The target was a RidA family protein from Betaproteobacteria.

Target sequence: MGVVAPGSRLVFVAGQGGETEDGRLPPDFSGQARQALANLCVALAAAGAEPADVVKLTVLIVDHDETRLRVLGEALDRVWGAAMKPTCTLIPVPRLALDGMLFEVEALAALPA

Starting minibinder sequence: GIEIVLAVRYGGRPVFILRGDPERAREVMEKLREVAKDPEKFIELLRENASEILRLLPDPEKLPKVYRIDIIIIVD

Backbone model:
Amino acid sequence: MGVVAPGSRLVFVAGQGGETEDGRLPPDFSGQARQALANLCVALAAAGAEPADVVKLTVLIVDHDETRLRVLGEALDRVWGAAMKPTCTLIPVPRLALDGMLFEVEALAALPA
Amino acid sequence: GIEIVLAVRYGGRPVFILRGDPERAREVMEKLREVAKDPEKFIELLRENASEILRLLPDPEKLPKVYRIDIIIIVD
């Protein structure tokens, strides 16, 4: 579901890693995924958007495998619950910007005019 | 039009919100890069250019050294 109504305001949120409040990364993938989505929600709120406004996610994962796919699904479920999840592309990558990063998510949201 | 929102976080929470067109956002980001290693000048620049200040910051030298700038582009 990626259809955007004419006249919508498009909100492009820069990629979010899993840094906690003290700037450190959780050591495990699941912790980083949960924190990155929490960080995304904070960034969305700064632009006046909510998770329900998101139409597209792009997720970048270091050392991807099907265990990490299930962890991603659980993390998305925590944010979107029973609501329809955004369209999502998962891209396995050799590494991300900083040492120790395992997960990054960026989002496109749409708001009414 | 295009609006840029720069959300600057300390301790994981937004403190400064800077809104503007792309030219103003570019100018602010360039100035922030010029003083990136000087926390007092960095915070002063944020205060001078913020559209909203969501939390009062104490002494700049006592802030976590890690900050984040979320860049959000709104196209309407």
């Amino acid at each position: 579901m990626g259809v955007v109504a004419p006249g919508s305001r498009l909100v492009f949120v820069a990629g979010q890693g899993g840094e906690t409040e003290d700037g450190r990364l959780p050591p495990d993938f699941s912790g980083q995924a949960r924190q990155a989505l929490a960080n995304l929600c904070v960034a969305l709120a700064a632009a006046g958007a909510e998770p329900a406004d998101v139409v597209k996610l792009t997720v970048l994962i270091v050392d991807h495998d099907e265990t990490r796919l299930r962890v991603l699904g659980e993390a998305l479920d925590r944010v979107w619950g029973a609501a329809m999840k955004p369209t999502c592309t998962l891209i396995p990558v050799p590494r991300l910007a900083l040492d120790g990063m395992l997960f990054e998510v960026e989002a496109l949201a749409a708001l009414p005019a | 039009g295009i609006e840029i929102v720069l959300a600057v976080r300390y301790g994981g929470r937004p403190v400064f919100i800077l809104r503007g067109d792309p030219e103003r956002a570019r100018e602010v980001m360039e100035k922030l890069r010029e003083v990136a290693k000087d926390p007092e000048k960095f915070i002063e620049l944020l205060r001078e250019n913020a559209s909203e200040i969501l939390r009062l910051l104490p002494d700049p030298e006592k802030l976590p050294k890690v900050y984040r700038i979320d860049i959000i582009i709104i196209v309407d």

All structures and binding effects described here were computed rather than measured.

The first design combined the binder swaps Arg9Val, in strand 1, and Ile17Trp, in strand 2. The starting binder, its parent, could not be placed reliably on the target, so neither old residue had assignable contacts. The swaps loosened the predicted grip. This variant also lacked a dependable placement, leaving the loss unexplained.

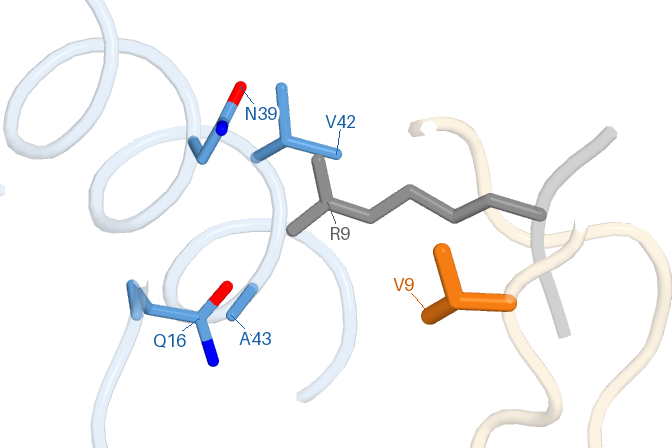
Binder swap Arg9Val near target Gln16, Asn39, Val42 and Ala43, with the old side chain gray, the new one orange and target residues blue. Only one of the repeated predictions is pictured each time, with dashes for its possible hydrogen bonds; the text follows the consensus of the predictions, so the two can differ.

Arg13Lys changed a strand 2 residue whose contacts were likewise undefined. The variant showed essentially unchanged predicted binding. Lys13 only grazed target Glu21, and exchanging one positive side chain for another probably altered little.

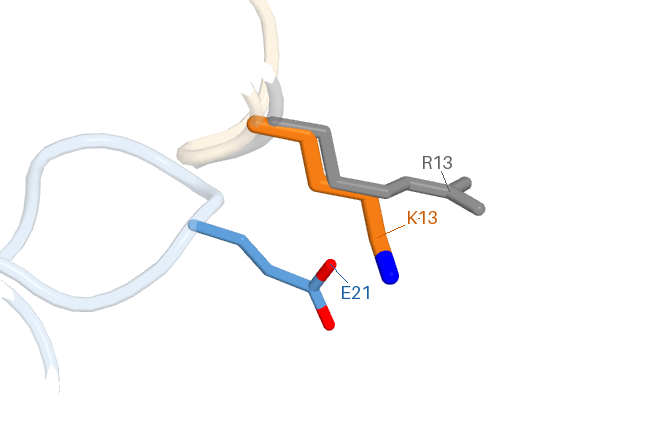
Binder swap Arg13Lys beside target Glu21.

Ala7Leu, in strand 1, was paired with Ile73Thr, in strand 4, again at positions without known partners. When both were introduced, modelled binding improved, and this design became the parent. The binder now had a defined placement, with Leu7 resting against target Ala43 and the Thr73 backbone hydrogen-bonded to that of target Phe12. Leucine may have reached a helix surface that alanine could not, although the swaps were not tested separately.

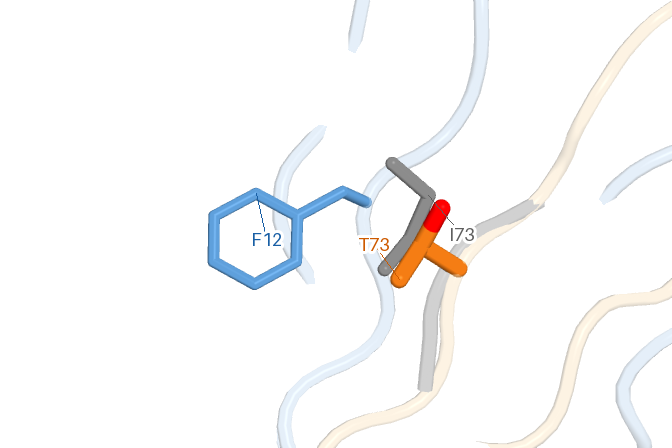
Binder swap Ile73Thr beside target Phe12.

Arg13Lys was next combined with Arg68Lys in strand 4. Binder Arg13 lay against target Glu21 in a salt bridge, while Arg68 paired with target Glu19 and hydrogen-bonded to the target Gly15 backbone. After the swaps, predicted affinity was on a par with the parent, which was retained. The lysines lost the Gly15 bond but preserved the salt bridges, suggesting that positive charge sufficed here.

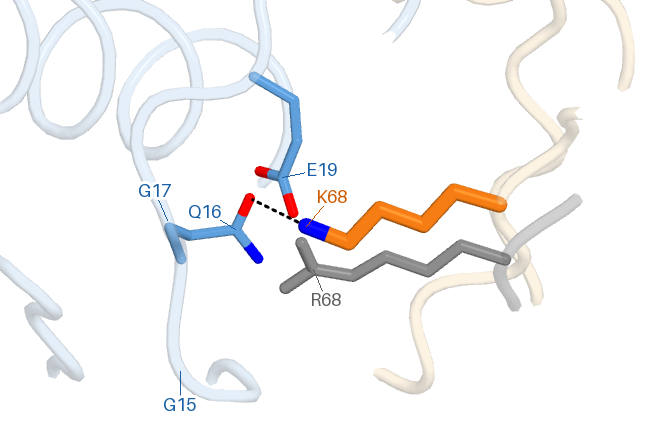
Binder swap Arg68Lys near target Gly15, Gln16, Gly17 and Glu19.

Arg9Met was made together with Val75His. Binder Arg9 hydrogen-bonded to target Gln16 and the Asn39 backbone, while Val75, in strand 4, paired backbones with target Leu10 and leaned on Phe12. Under these swaps, computed affinity fell sharply, and the binder could no longer be placed reliably. Methionine cannot reproduce arginine's hydrogen bonds, and histidine is more polar and less suited to a strand than valine, so either could have been responsible.

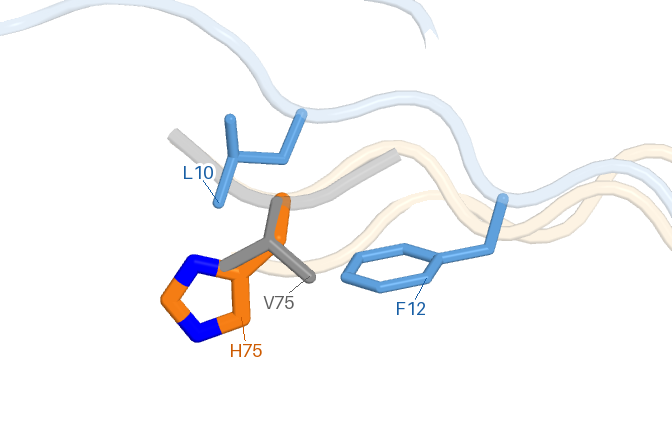
Binder swap Val75His near target Leu10 and Phe12.

The binder was then altered by Asp70Thr, at a strand 4 residue hydrogen-bonded to target Gln16. Its predicted grip tightened, and the swap was carried forward. Thr70 bonded to the same glutamine, so the contacts alone did not explain the gain. Threonine's preference for strands, or the removal of a charge from the interface, may have helped.

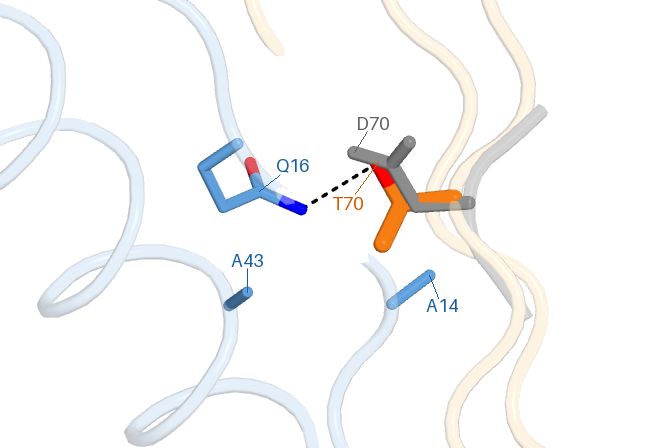
Binder swap Asp70Thr near target Ala14, Gln16 and Ala43.

Leu45Phe enlarged a helix 2 residue that had no lasting contact with the target. The variant showed about the same modelled binding and was not kept. Phe45 also stayed clear of the interface. Backbone bonds from binder Gly11 to target Asp22 and Gly23 gave way to bonding between binder Gly12 and target Thr20, perhaps an even trade.

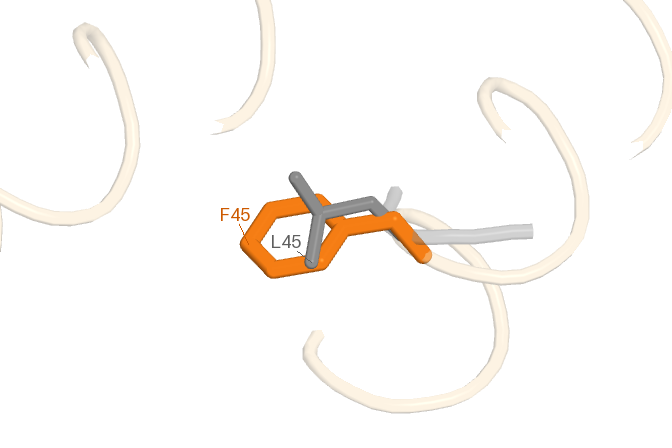
Binder swap Leu45Phe, with no target residue near enough to draw.

Arg68Lys was paired with Ile71Val, both in strand 4. In this parent, Arg68 only brushed target Glu19 and Leu98, and Ile71 paired backbones with target Ala14. With both swaps introduced, predicted binding stayed about the same, and the parent stood. Lys68 formed a salt bridge with target Glu19, without evident benefit. Val71 kept the backbone pairing, which presumably did not require the longer side chain.

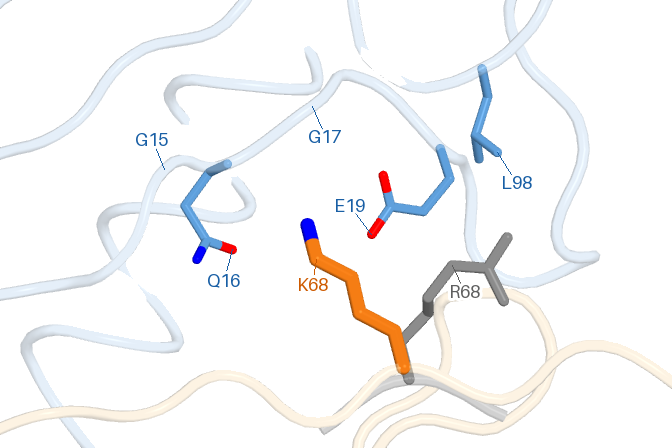
Binder swap Arg68Lys near target Gly15, Gln16, Glu19 and Leu98.

Arg24Lys changed a helix 1 residue with no persistent target partner. After the swap, computed affinity roughly matched that of the parent, which was kept. Lys24 found no partner either, consistent with a conservative change away from the interface.

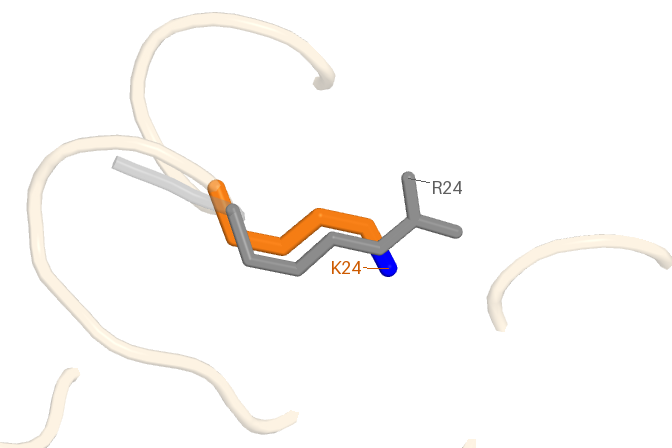
Binder swap Arg24Lys, with no target residue within drawing range.

Gly11Tyr was combined with Asp76Leu. Binder Gly11, in a loop, made backbone hydrogen bonds with target Asp22 and Gly23, and the terminal Asp76 lay against target Arg9. Under these swaps, predicted affinity went down. Tyr11 rested on target Glu21 without those backbone bonds, and binder Arg55 lost its salt bridge to that glutamate. Leu76 still touched target Arg9 but offered no opposite charge. A reshaped loop, the lost charge or both could have accounted for the decline.

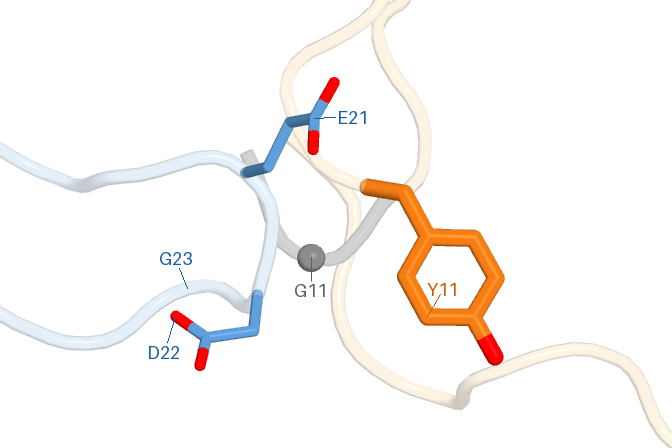
Binder swap Gly11Tyr near target Glu21, Asp22 and Gly23.

The binder was next altered by Leu7Val and Thr70Asp. Leu7 had packed against target Val42 and Ala43, and Thr70 had bonded to target Gln16. The modelled grip loosened greatly. Val7 merely grazed target Ala46, Asp70 scarcely reached target Gln16, and the binder's Arg55 salt bridge disappeared as other contacts shifted. Restoring aspartate undid an earlier gain, and the shorter valine probably added to the cost by withdrawing from the target helix.

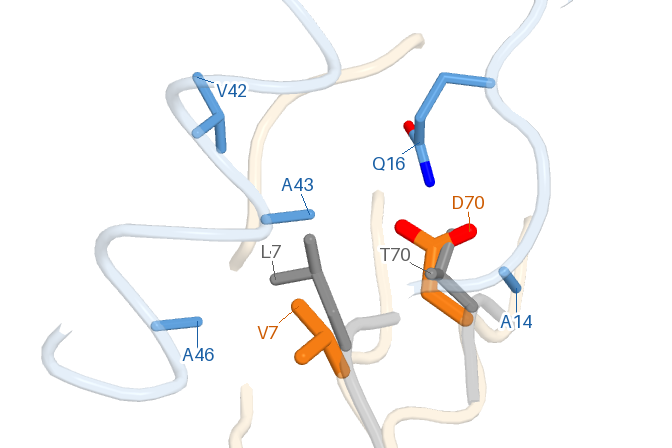
Binder swaps Leu7Val and Thr70Asp near target Ala14, Gln16, Val42, Ala43 and Ala46.

Arg13Met and Ile17Arg replaced strand 2 residues that lay against target Glu21 and Ala46, respectively. The variant showed reduced predicted binding. Met13 made only marginal contact with the glutamate, whereas Arg17 stayed against the alanine and added a hydrogen bond to its backbone. That bond may have been too little to offset losing a positive charge at position 13 or a hydrophobic side chain at position 17.

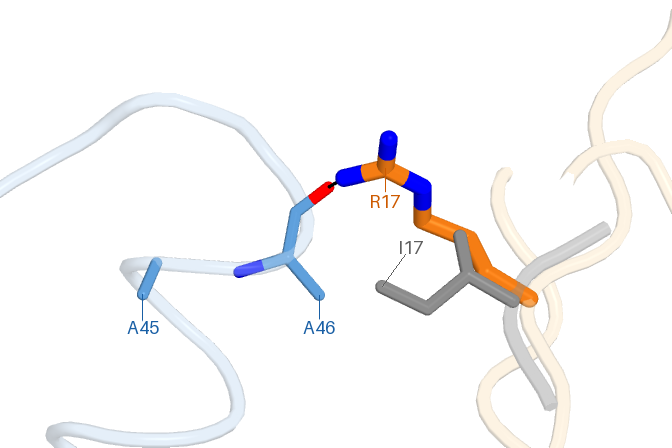
Binder swap Ile17Arg near target Ala45 and Ala46.

Thr73Val changed the binder residue whose backbone paired with target Phe12. When it was introduced, computed binding stayed about level, and threonine was retained. Val73 made the same backbone bond, suggesting that the hydroxyl was dispensable and that either small, branched side chain could support the strand.

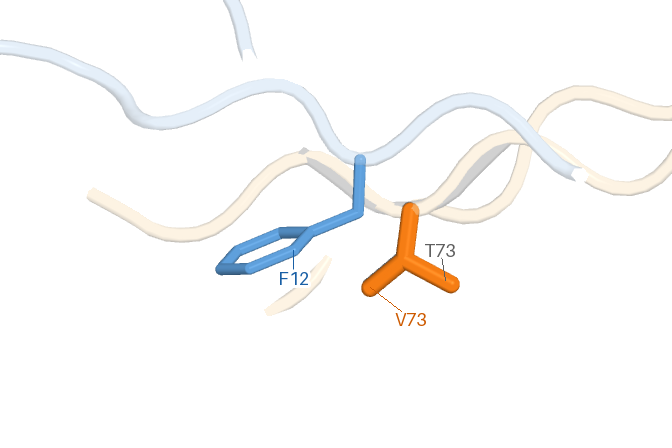
Binder swap Thr73Val beside target Phe12.

Leu7Arg was paired with Lys65Pro. Binder Leu7 sat on target Val42 and Ala43, while Lys65, in a loop, had no stable target contact. After the swaps, the binder showed a large loss in predicted affinity and had no trustworthy placement. A charge on that nonpolar patch was a plausible cause, though proline might also have distorted the loop leading into strand 4.

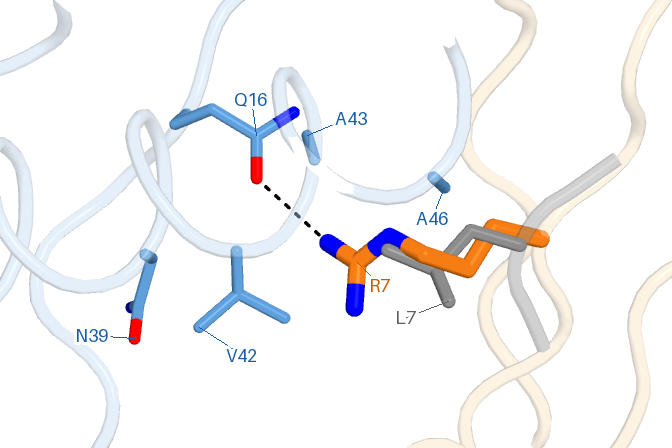
Binder swap Leu7Arg near target Gln16, Asn39, Val42, Ala43 and Ala46.

Ile72Val and Asp76Glu both changed strand 4, where Ile72 nestled against target Val13 and Ala43, and Asp76 against target Arg9. Under these swaps, modelled affinity dropped. Val72 still met target Val13 but no longer reached Ala43, while Glu76 kept its arginine contact. Binder Gly11 also lost its backbone bonds to the target. Isoleucine's extra carbon may have helped to bridge the target's strand and helix, but its effect was not isolated.

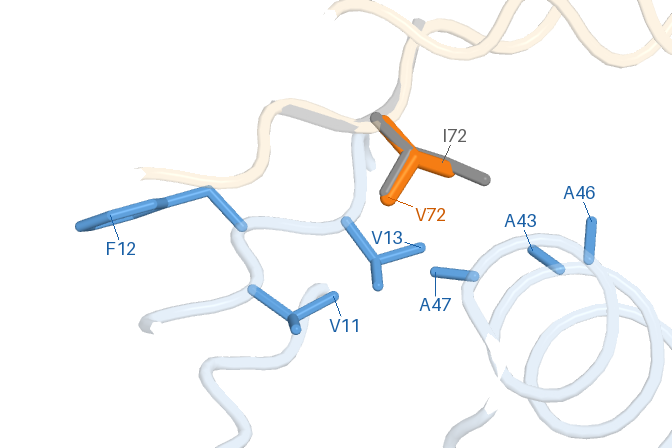
Binder swap Ile72Val near target Val11, Val13, Ala43 and Ala47.

The binder was then altered by Gly11His and Ile74Trp. Gly11 had bonded to the backbone of target Asp22 and Gly23, and Ile74, in strand 4, had fitted against target Val11 and Ala47. The predicted grip became far looser, and no reliable placement remained. Tryptophan may have been too bulky for the space between the target's strand and helix, and histidine may have disfavored a loop shape open to glycine.

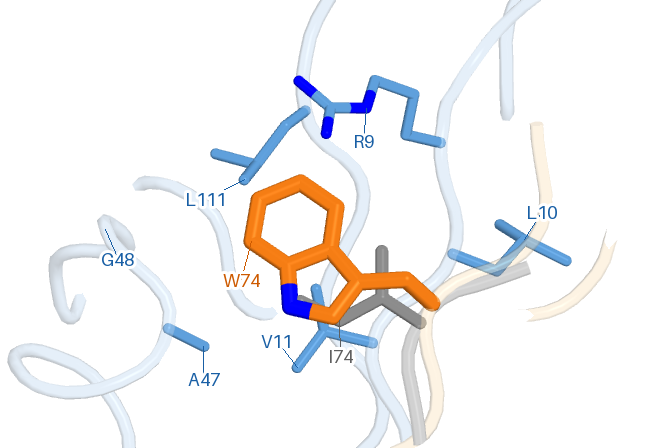
Binder swap Ile74Trp near target Val11, Ala47, Gly48 and Leu111.

Tyr10Leu was combined with Ile71Val. Binder Tyr10, in strand 1, only skimmed target Glu21, and Ile71 paired backbones with target Ala14. The variant showed improved predicted binding and became the parent. Both new residues kept the old contacts, while binder Ile72 gained packing against target Ala47, hinting that strand 4 had settled more snugly. Ile71Val had made little difference alongside Arg68Lys, but Tyr10Leu was never tested alone, so the gain could be assigned only to the pair.

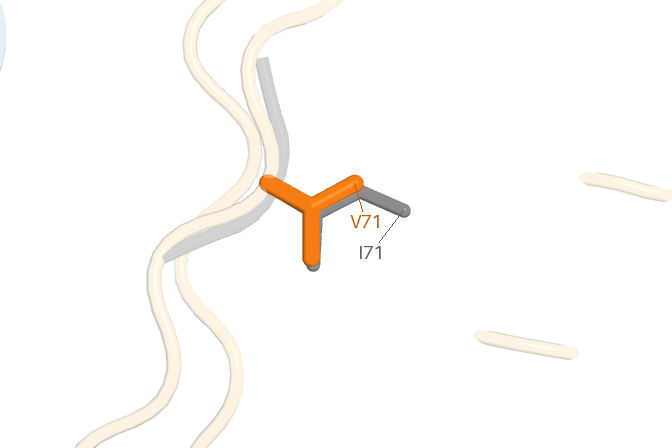
Binder swap Ile71Val, with no target residue close enough to show.

Arg13Lys was paired with Leu57Pro. Binder Arg13 lay against target Glu21, and Leu57, in a loop, had no sustained target contact. With both introduced, modelled binding improved, and both were carried forward. Lys13 stayed against the glutamate and added a hydrogen bond to its backbone, while Pro57 remained off the interface. The new bond or a stiffer loop could have helped, although Arg13Lys had brought no gain in earlier parents.

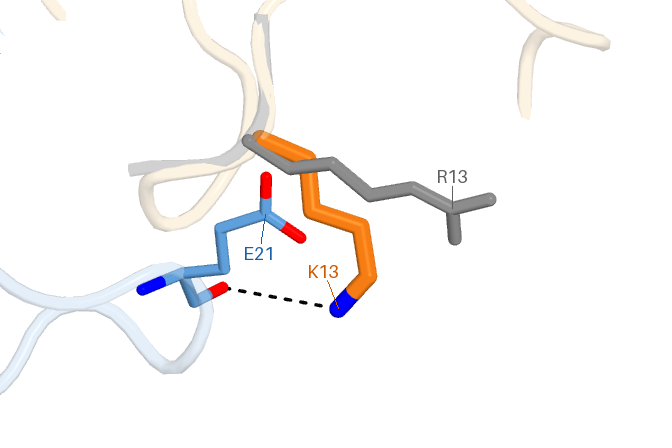
Binder swap Arg13Lys next to target Glu21.

Leu7Tyr was made together with Ile17Gly. Binder Leu7 covered target Val42 and Ala43, and Ile17 covered target Ala46. After the swaps, predicted affinity was far below that of the parent. Tyr7 touched all of these helix residues, but Gly17 made no lasting contact. Binder Val5 also left target Ala46, binder Arg9 lost its bond to target Asn39, and contacts around target Glu21 rearranged. The larger ring may have displaced its neighbors, while glycine removed packing and probably weakened strand 2.

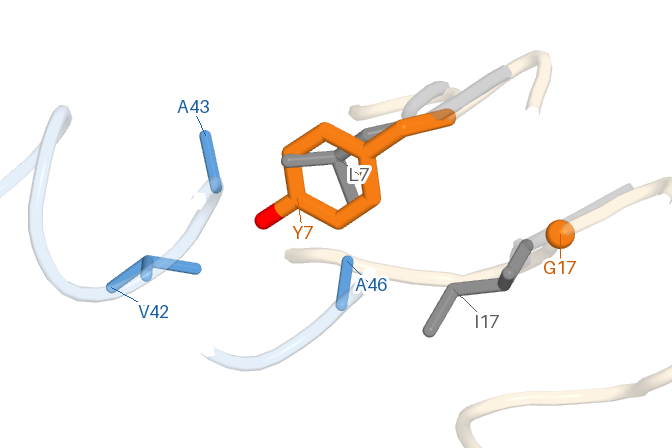
Binder swaps Leu7Tyr and Ile17Gly near target Val42, Ala43 and Ala46.

The best design overall carried Ala7Leu, Tyr10Leu, Arg13Lys, Leu57Pro, Asp70Thr, Ile71Val and Ile73Thr. It was predicted to bind far better than the starting binder, with a confidently modelled interface.

Final sequence: GIEIVLLVRLGGKPVFILRGDPERAREVMEKLREVAKDPEKFIELLRENASEILRLPPDPEKLPKVYRITVITIVD

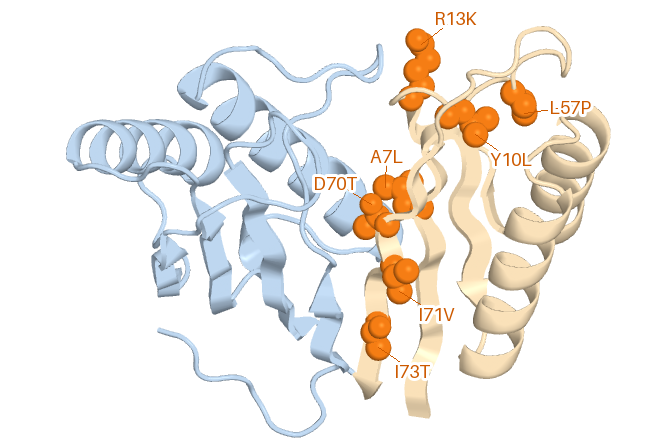
The final complex, with the target pale blue, the binder pale orange and side chains that differ from the start as orange spheres.

The predictions favored a binder whose strand 4 paired with the target's own strand, joining the backbones of binder positions 71, 73 and 75 to target Ala14, Phe12 and Leu10. Beta-branched residues suited these positions, with threonine and valine about equal at 73. Medium-sized aliphatic side chains covered the adjoining nonpolar surface: binder Ile72 and Ile74 between them met target Val11, Val13, Ala43 and Ala47, while binder Val5, Leu7 and Ile17 covered target Val42, Ala43 and Ala46.

At the polar edge, the models preferred threonine to aspartate at binder position 70, where it joined binder Arg9 in bonding to target Gln16. Favored designs also kept binder Gly11 against the target loop, positive residues at binder positions 13 and 55 beside target Glu21, and binder Asp76 beside target Arg9. The changes to avoid were inferred from paired swaps and were therefore less certain individually. They included shortening, charging or enlarging binder Leu7, adding bulk at 11 or 74, trimming Ile72, placing histidine at 75, replacing Ile17, and removing the charge at 9, 13 or 76.